Target, an Immunity 22 family protein from Bacillaceae: MKEKVSIWVGNFESKDEFLNYTNTEYTEDGDSISSNFEKDFNLIYYDRDLIEKEWVSQSKNNIKDLLKDFSYIDQLIQQFNYTNCEKKFNAAILIYNMEYNAKERKVKFKSNELEFVGVYQYRISIDDRW

Starting binder, a nanobody (VHH): QVQLQESGGGLVQAGGSLRLSCAASGNNVLRLIMGWYRQAPGKEREFVAGIQLYVTGYADSVKGRFTISRDNAKNTVYLQMNSLKPEDTAVYYCAARRHDDPELYWGQGTQVTVSS

Structure prediction before any mutation:
């Protein structure tokens, strides 16, 4: 089964700034309140249980190193263009089973920034016997 | 290393329900392929249900009765077992692995007993 994942990378001054920007909050009744990330990128229809995100204290100049512990990096690594990355990043967001195609590509606010990198492919295989 | 702790087993009458929990530590459950196996006395351990990201799979014997789910905030996977039958009596094991590593990590198991 061929699946799609949407990837953002960015720079955030601190872990708290990153989490405040990306965390979805909920009402007492369990209704979600959109994060600023979701608002800025017009993310309306995606599964919030399929978001994987991380902030690291030491910026990386290679997206492979930034994503080394993320799910499916072994399949995604062949699709990255590592030789053209001059900029360092300390944050990443992956949304699985989602093909981002909205117009917003980059946001900046205060000393923080986040940029959409692209849509990549990966495979899921579950054998009912494993 | 991943550690897994099952809970929620017990004795239930046929037609009843139970929910098993598997709390994980050492890795995020979103990053894991997780599942449930069971072993009845005198039988081999058999696959029950599995979850990887949003994809789920079930053994034919439990389809429509059992539901696997994941709560990322609690780092826990659940098995909701409805319409239980005496044939479902077994020790239920949580299992996990990373998608790039064939090594399975196992919990200690929780007993489910369905009486008629």
């Amino acid at each position: 089964m061929k699946e799609k994942v949407s990837i953002w990378v960015g720079n955030f001054e601190s872990k708290d700034e990153f989490l405040n920007y990306t965390n979805t909050e909920y009402t007492e009744d369990g209704d979600s309140i959109s994060s600023n990330f979701e608002k800025d990128f017009n993310l309306i229809y995606y599964d919030r249980d399929l978001i994987e995100k991380e902030w690291v204290s030491q910026s990386k100049n290679n997206i492979k190193d930034l994503l080394k512990d993320f799910s499916y990096i072994d399949q995604l690594i062949q699709q990255f263009n590592y030789t053209n990355c001059e900029k360092k990043f300390n944050a990443a967001i992956l949304i699985y089973n989602m093909e981002y195609n909205a117009k917003e590509r980059k946001v900046k606010f205060k000393s923080n920034e986040l940029e959409f990198v692209g849509v990549y492919q990966y495979r899921i295989s579950i054998d009912d016997r494993w | 290393q991943v550690q897994l702790q099952e809970s929620g087993g017990g004795l239930v009458q046929a037609g009843g329900s139970l929910r098993l929990s598997c709390a994980a530590s050492g890795n995020n459950v979103l990053r894991l392929i997780m599942g449930w196996y069971r072993q009845a006395p005198g039988k081999e351990r058999e696959f029950v249900a599995g979850i990887q990201l949003y994809v789920t799979g079930y053994a034919d014997s439990v389809k429509g009765r059992f539901t696997i789910s994941r709560d990322n905030a609690k780092n826990t996977v659940y098995l909701q077992m409805n319409s239980l039958k005496p044939e479902d009596t077994a020790v239920y094991y949580c299992a996990a692995r990373r998608h790039d590593d064939p090594e399975l990590y196992w919990g200690q198991g929780t007993q489910v007993t369905v009486s008629s």

The target site is mostly loops, with acidic residues (Asp49, Glu52, Glu54, Asp69, Asp74) alongside hydrophobic ones (Leu50, Tyr72, Ile124, Ile126, Trp130). Numbering is sequential along each chain and follows no antibody scheme. All structures and outcomes here are computed predictions, with no binding measured. The starting binder, the first running best, has no reliable pose on the target.

## Variant 1

Q: Binder Gly50 and Leu53, in CDR2, have no dependable contacts. Claim: G50N+L53Y is a better binder than the running best. Agree or disagree?

A: Disagree; it is predicted to bind worse. Its placement is also uncertain, so contacts cannot explain why.

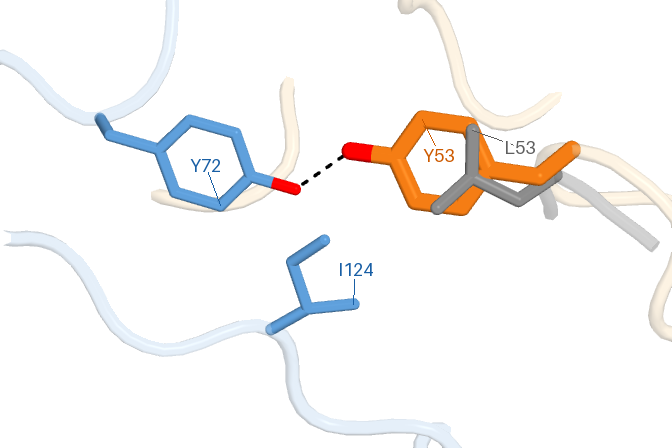
L53Y near target Tyr72 and Ile124, old binder overlaid on the new pose, with the old side chain gray, the new orange and target residues blue. These views use one predicted model apiece and draw its polar contacts as dashes; the text goes by what most predictions agree on, which may be fewer bonds.

## Variant 2

Q: Binder Leu30 and Met34, in CDR1, likewise lack clear partners. How does predicted affinity change with L30D+M34F?

A: Predicted affinity falls. There is still no trustworthy pose to interpret, and the starting binder stays.

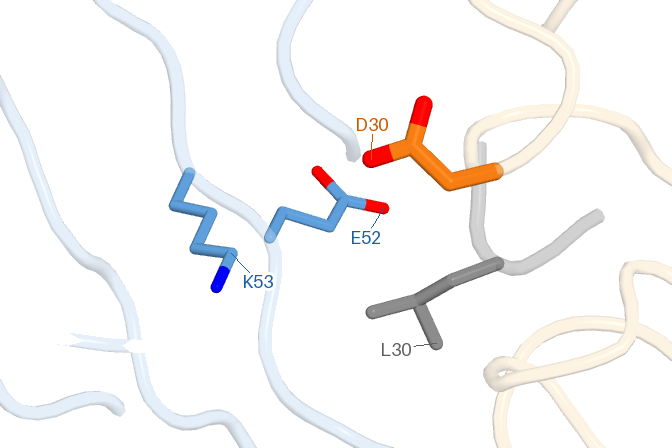
L30D near target Glu52 and Lys53, old binder overlaid on the new pose.

## Variant 3

Q: Binder Arg31 (CDR1), Gln52 (CDR2), His99 and Asp100 (CDR3) have no settled contacts. With R31K+Q52E+H99T+D100N, would binding get stronger?

A: Yes, predicted binding gets much stronger, making this the running best. A defined pose appears. Binder Glu52 hydrogen-bonds to target Tyr72, Ser125 and the backbone of Ser125 and Ile126, while Lys31 rests on target Glu52. Binder Thr99 and Asn100 hydrogen-bond to the target backbone between Phe70 and Asp74. A carboxylate suits backbone NH groups, and losing binder Asp100 may ease repulsion from target Asp74, but no single change can take the credit.

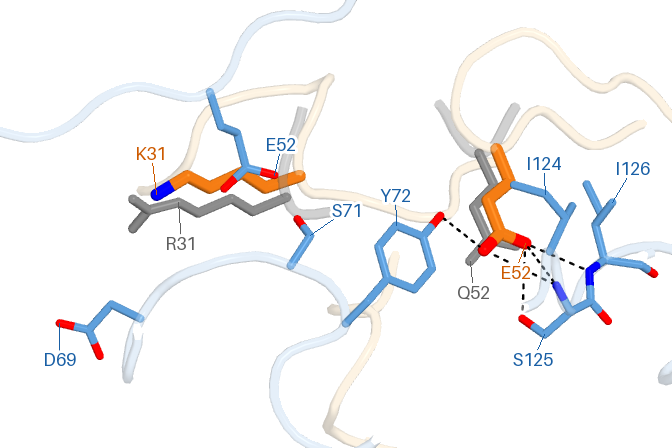
R31K+Q52E with target Glu52, Tyr72, Ser125 and Ile126.

## Variant 4

Q: Binder Lys31 touches target Glu52, Ile51 grazes target Ile126, Tyr54 hydrogen-bonds to target Glu3 and Asn97, and Thr99 lies against target Ser71 and Tyr72. Does K31L+I51S+Y54N+T99Y weaken or strengthen binding?

A: It greatly weakens predicted binding, and the pose becomes uncertain. Lost charge at binder position 31 or crowding at 99 could contribute.

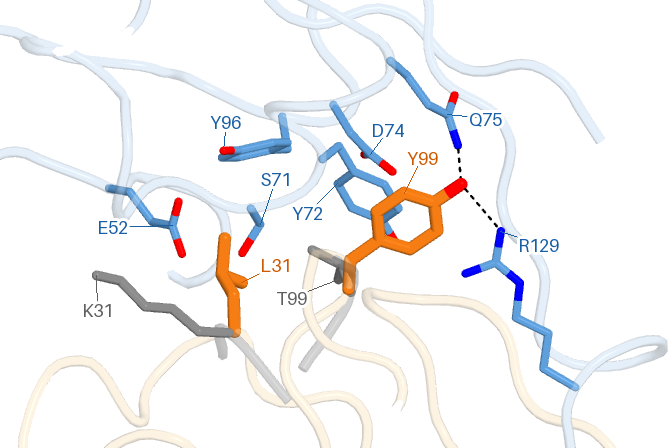
K31L+T99Y with target Glu52, Ser71 and Tyr72.

## Variant 5

Q: Binder Leu30 touches target Leu50, and binder Glu52 hydrogen-bonds to target Tyr72, Ser125 and Ile126. By your best estimate, does L30M+E52I strengthen, weaken or preserve binding?

A: It weakens it sharply, by this computed estimate. Binder Met30 still reaches target Leu50, and Ile52 packs against target Tyr72, Ile124 and Ile126. The glutamate's hydrogen bonds are gone, and packing probably cannot replace them.

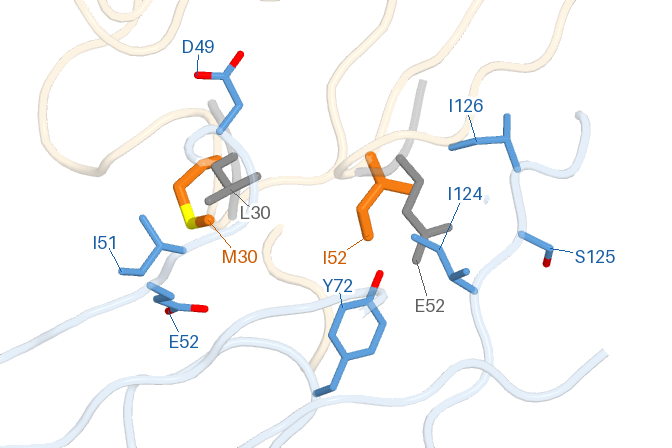
L30M+E52I with target Glu52, Tyr72, Ile124 and Ile126.

## Variant 6

Q: Binder Lys31 touches target Glu52, Tyr54 bonds to target Glu3 and Asn97, and Thr99 meets target Ser71 and Tyr72. I'm considering ordering K31R+Y54F+T99S. Does it bind better or worse than the running best?

A: Far worse, in the prediction. Binder Arg31 gains hydrogen bonds to the target backbone, but Phe54, lacking a hydroxyl, only packs, and Ser99 loses target Ser71. Conservative changes may add up to a large cost.

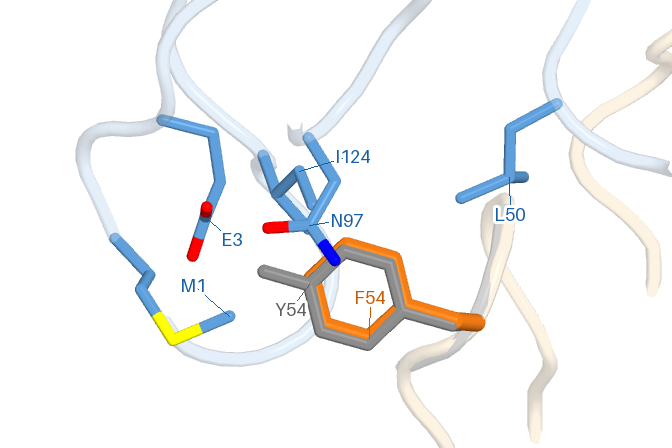
Y54F with target Met1, Glu3, Asn97 and Ile124.

## Variant 7

Q: In CDR2, binder Leu53 nestles among target Leu50, Tyr72, Tyr96, Tyr122 and Ile124, while Val55 touches target Met1, Ile124 and Ile126. Claim: L53G+V55A binds better than the running best. Agree or disagree?

A: Disagree; it is predicted to bind far worse. Both smaller residues only skim the target, probably leaving its hydrophobic patch poorly covered.

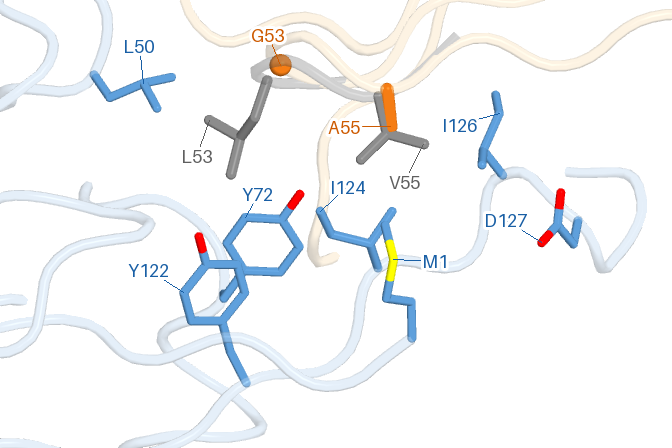
L53G+V55A with target Leu50, Tyr72, Tyr122 and Ile124.

## Variant 8

Q: Binder Leu30 touches target Leu50, Met34 has no consistent partner, and Tyr54 bonds to target Glu3 and Asn97. How does predicted affinity change with L30I+M34V+Y54S?

A: Predicted affinity rises, and this becomes the running best. Binder Ser54 keeps a hydrogen bond to target Asn97 and touches target Leu50, Ile30 meets target Glu52, and Val34 has no regular contact. Binder Lys31 also gains target Glu54 and the Asp69 backbone. The loops may settle more snugly, though the three changes cannot be separated.

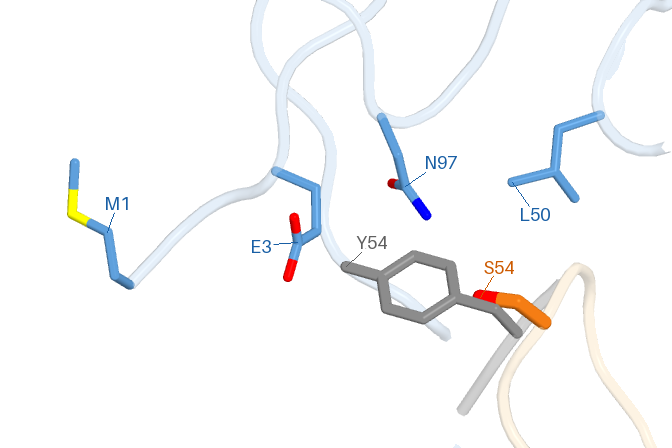
Y54S with target Glu3, Leu50 and Asn97.

## Variant 9

Q: Binder Ile30 touches target Glu52, Gly50 grazes target Trp130, and binder Glu52 and Asn100 hydrogen-bond to the target backbone. With I30A+G50Q+E52L+N100L, would binding get stronger?

A: No, it is expected to weaken greatly. The binder docks differently, with Leu100 against target Leu50, Glu52 and Tyr96, and Gln50 bonding to the backbone of target Ile126. Neither leucine side chain can hydrogen-bond, which may help explain the shift.

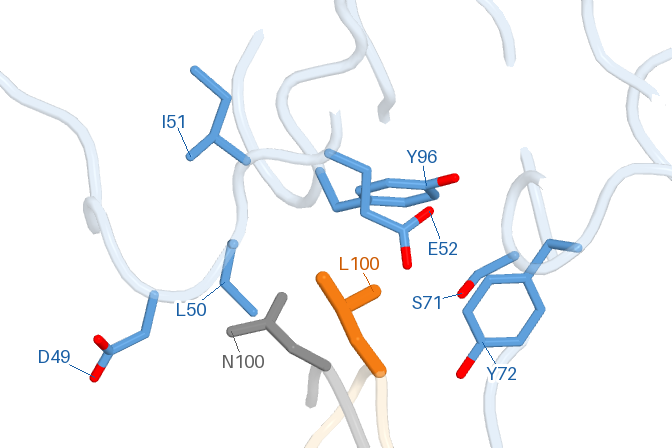
N100L with target Leu50, Glu52 and Tyr96, old binder overlaid on the new pose.

## Variant 10

Q: Binder Lys31 forms salt bridges with target Glu52 and Glu54, while binder Glu52 bonds to target Tyr72, Ser125 and Ile126. Does K31R+E52V weaken or strengthen binding?

A: It weakens modelled binding severely. Binder Arg31 keeps both salt bridges but loses lysine's bond to the backbone of target Asp69. Binder Val52 merely packs against target Tyr72 and Ile124. The missing hydrogen bonds are the likely cost.

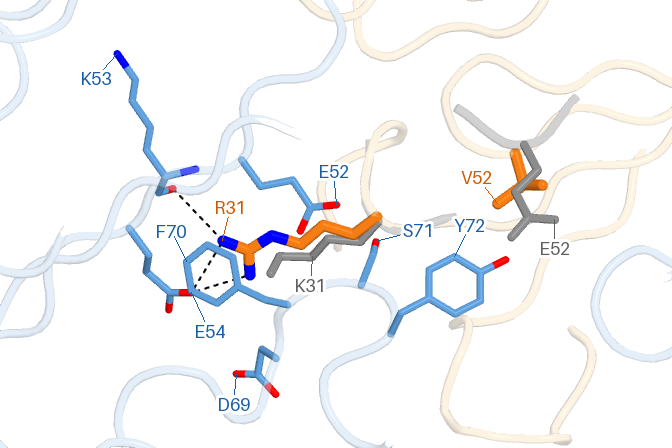
K31R+E52V with target Glu52, Glu54, Asp69 and Tyr72.

## Variant 11

Q: In CDR3, binder Asn100 bonds to the backbone of target Phe70, Ile73 and Asp74, while Leu104 has no lasting contact. By your best estimate, does N100I+L104W strengthen, weaken or preserve binding?

A: It strengthens it, by this prediction, and becomes the running best. Binder Ile100 packs against target Asp69, Tyr72 and Ile73, so burying nonpolar surface may repay the lost hydrogen bonds. Binder Trp104 makes no consistent contact, though an indirect contribution is possible.

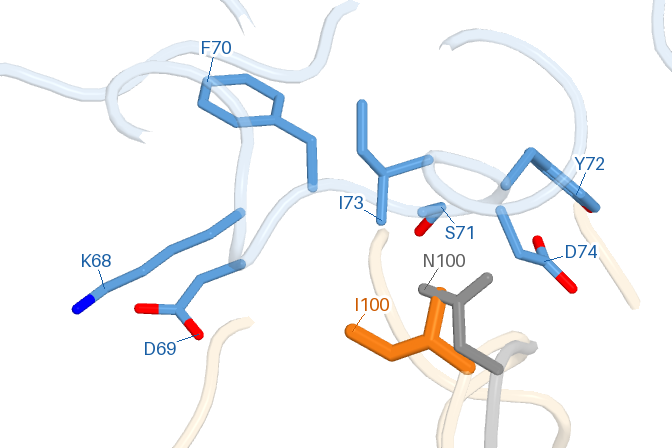
N100I with target Asp69, Tyr72, Ile73 and Asp74.

## Variant 12

Q: Binder Ile30 touches target Glu52, Gly57 (CDR2) grazes target Trp130, and Arg98 (CDR3) forms a salt bridge with target Asp69. If I order I30E+G57P+R98K, should I expect better or worse binding?

A: Worse; predicted binding drops steeply. Binder Pro57 packs against target Trp130, but Lys98 lets go of the target and Glu30 only brushes it. Binder Lys31 loses its bridge to target Glu52, perhaps because the added negative charge is repelled by this acidic patch.

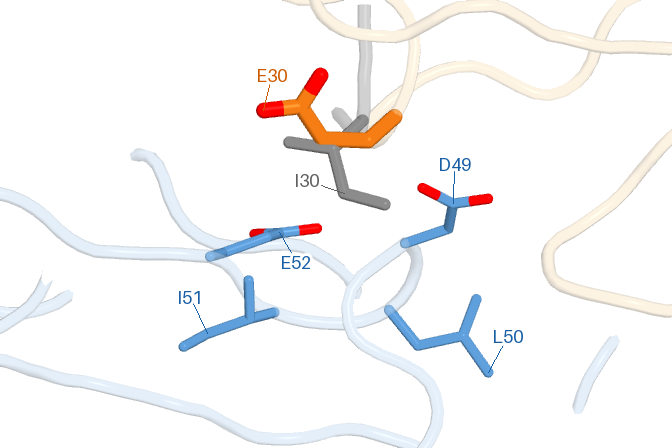
I30E with target Asp49, Ile51 and Glu52.

## Variant 13

Q: Binder Lys31 pairs with target Glu52 and Glu54, binder Glu52 holds the backbone of target Ser125 and Ile126, and Gly57 grazes target Trp130. Claim: K31T+E52D+G57R binds better than the running best. Agree or disagree?

A: Disagree; its computed binding is far worse. Binder Thr31 forms no salt bridges. The shorter Asp52 bonds to target Tyr72 and Arg129 but misses the backbone. These losses probably outweigh binder Arg57's new packing against target Trp130.

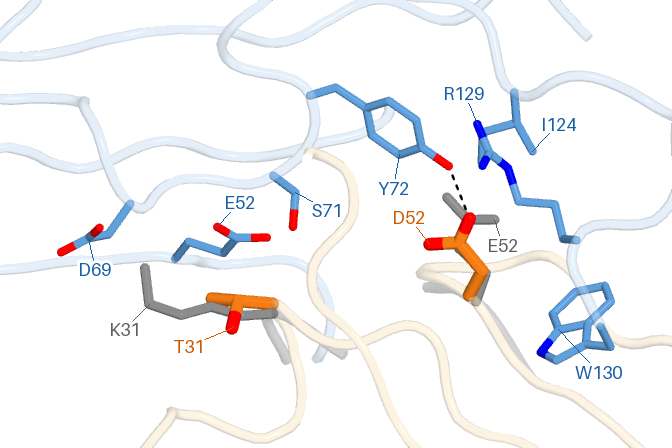
K31T+E52D with target Glu52, Tyr72 and Arg129.

## Variant 14

Q: Binder Lys31 bonds to target Glu52, Glu54 and Asp69, Ser54 bonds to target Asn97, Gly57 skims target Trp130, and Glu103 (CDR3) has no regular partner. How does predicted affinity change with K31R+S54W+G57N+E103D?

A: Predicted affinity falls. Binder Arg31 keeps the salt bridges without the backbone bond to target Asp69, and Trp54 trades its hydrogen bond for wider packing. Those lost bonds may matter, since binder Asn57 and Asp103 make little or no contact.

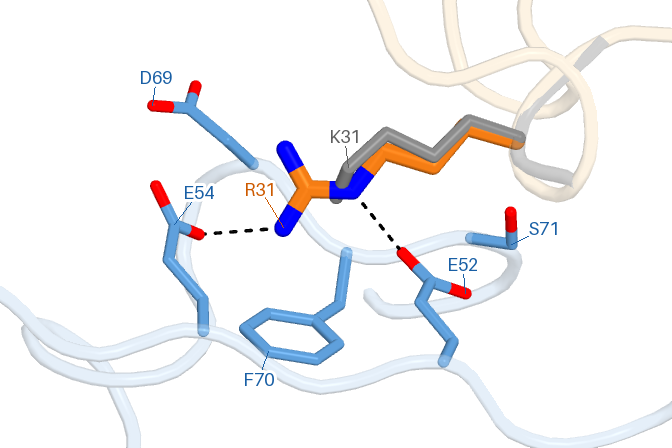
K31R with target Glu52, Glu54 and Asp69.

## Variant 15

Q: Binder Ile30 touches target Glu52, while binder Glu52, Thr99 and Ile100 all engage target Tyr72. With I30L+E52Q+T99P+I100D, would binding get stronger?

A: No, it is predicted to be much weaker, with no reliable pose. Proline might distort CDR3, and binder Asp100 might repel target Asp69, but there are no contacts to confirm either idea.

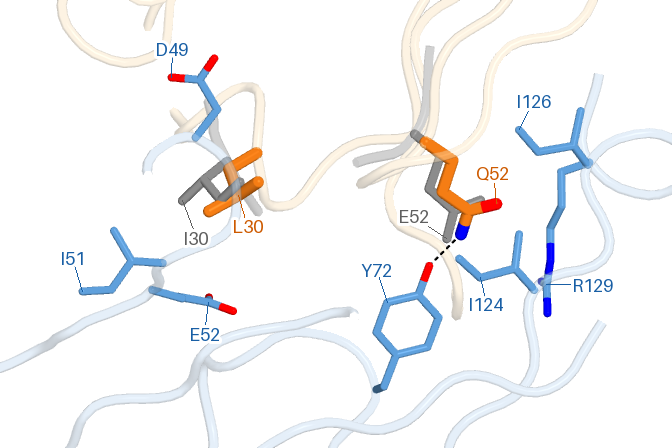
I30L+E52Q with target Glu52, Tyr72 and Ile126.

## Variant 16

Q: Binder Lys31 pairs with two target glutamates, Leu53 fills the hydrophobic patch, and Gly57 and Arg97 graze target Trp130 and Ser125, respectively. Does K31D+L53D+G57E+R97H weaken or strengthen binding?

A: It weakens predicted binding drastically, leaving no settled placement. Plausibly, binder Asp31 is repelled by the target's acids and Asp53 is costly to bury.

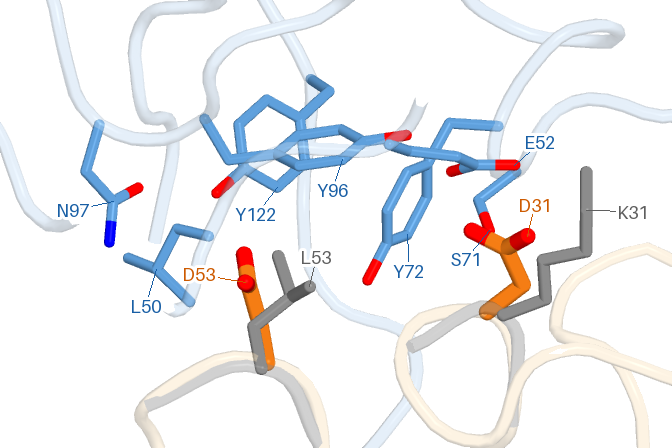
K31D+L53D overlaid on the earlier pose, with target Leu50, Glu52 and Tyr72.

## Variant 17

Q: Binder Ile33 (CDR1) rests on target Ile126 and Trp130, Gly50 grazes target Trp130, and binder Glu52 and Ser54 supply hydrogen bonds. By your best estimate, does I33F+G50V+E52V+S54I strengthen, weaken or preserve binding?

A: It weakens it greatly, as modelled. Binder Val50 touches target Ile126, and Ile54 touches target Leu50 and Asn97, but Phe33 and Val52 hardly engage. Losing the hydrogen bonds from binder positions 52 and 54 probably contributes.

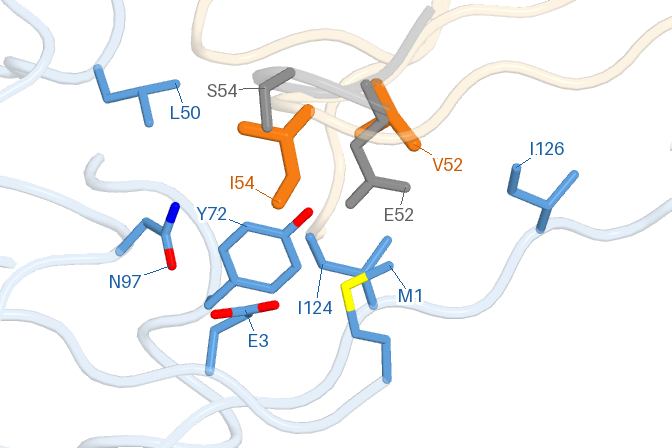
E52V+S54I with target Leu50, Tyr72, Asn97 and Ile124.

## Variant 18

Q: Binder Gly50 and Ile51 skim target Trp130, and binder Glu52 bonds to target Tyr72, Ser125 and Ile126. I'm weighing an order for G50A+I51P+E52D. Does it bind better or worse than the running best?

A: Worse; predicted binding drops sharply and the pose becomes unreliable. Proline may disturb the CDR2 backbone, and aspartate may again lack reach.

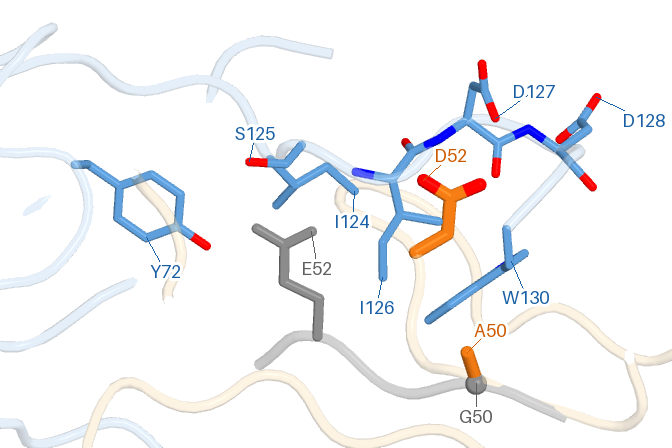
G50A+E52D overlaid on the earlier pose, with target Tyr72, Ser125 and Ile126.

## The overall best

Variant 11 is the overall best, with a confidently modelled interface and far better predicted binding than the start. Relative to the starting binder, it carries L30I+R31K+M34V+Q52E+Y54S+H99T+D100I+L104W.

Final sequence: QVQLQESGGGLVQAGGSLRLSCAASGNNVIKLIVGWYRQAPGKEREFVAGIELSVTGYADSVKGRFTISRDNAKNTVYLQMNSLKPEDTAVYYCAARRTIDPEWYWGQGTQVTVSS

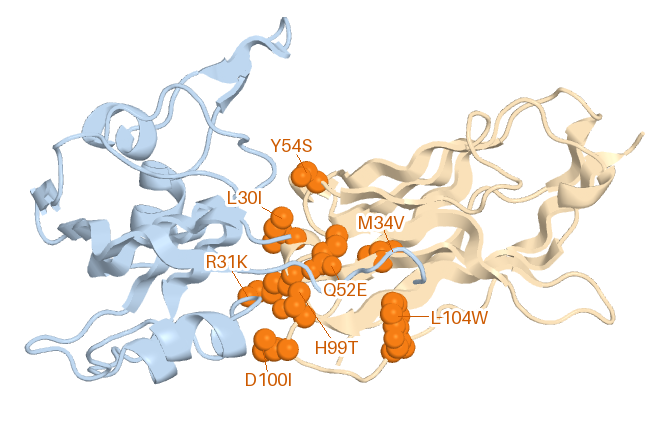
The final complex, target pale blue and binder pale orange, with side chains that differ from the start as orange spheres.

## What this target wants

Every variant combines changes, so single-position preferences are inferences. In the binder's CDR2, the predictions favor glutamate at 52, long enough to bond to both target Tyr72 and the Ser125 and Ile126 backbone. Beside it, they favor hydrophobic Leu53 and Val55, plus a small hydrogen-bonding Ser54 facing target Asn97.

In CDR1, they favor Lys31 against target Glu52 and Glu54, flanked by nonpolar Ile30 and Ile33. In CDR3, they favor Arg98 paired with target Asp69, with compact Thr99 and hydrophobic Ile100 against target Tyr72.

The predictions disfavor variants that replace binder Glu52, even with aspartate or glutamine, or swap Lys31, even for arginine. They also argue against acids at binder positions 30, 31 and 100, shrinking or charging Leu53, and prolines in the contacting loops.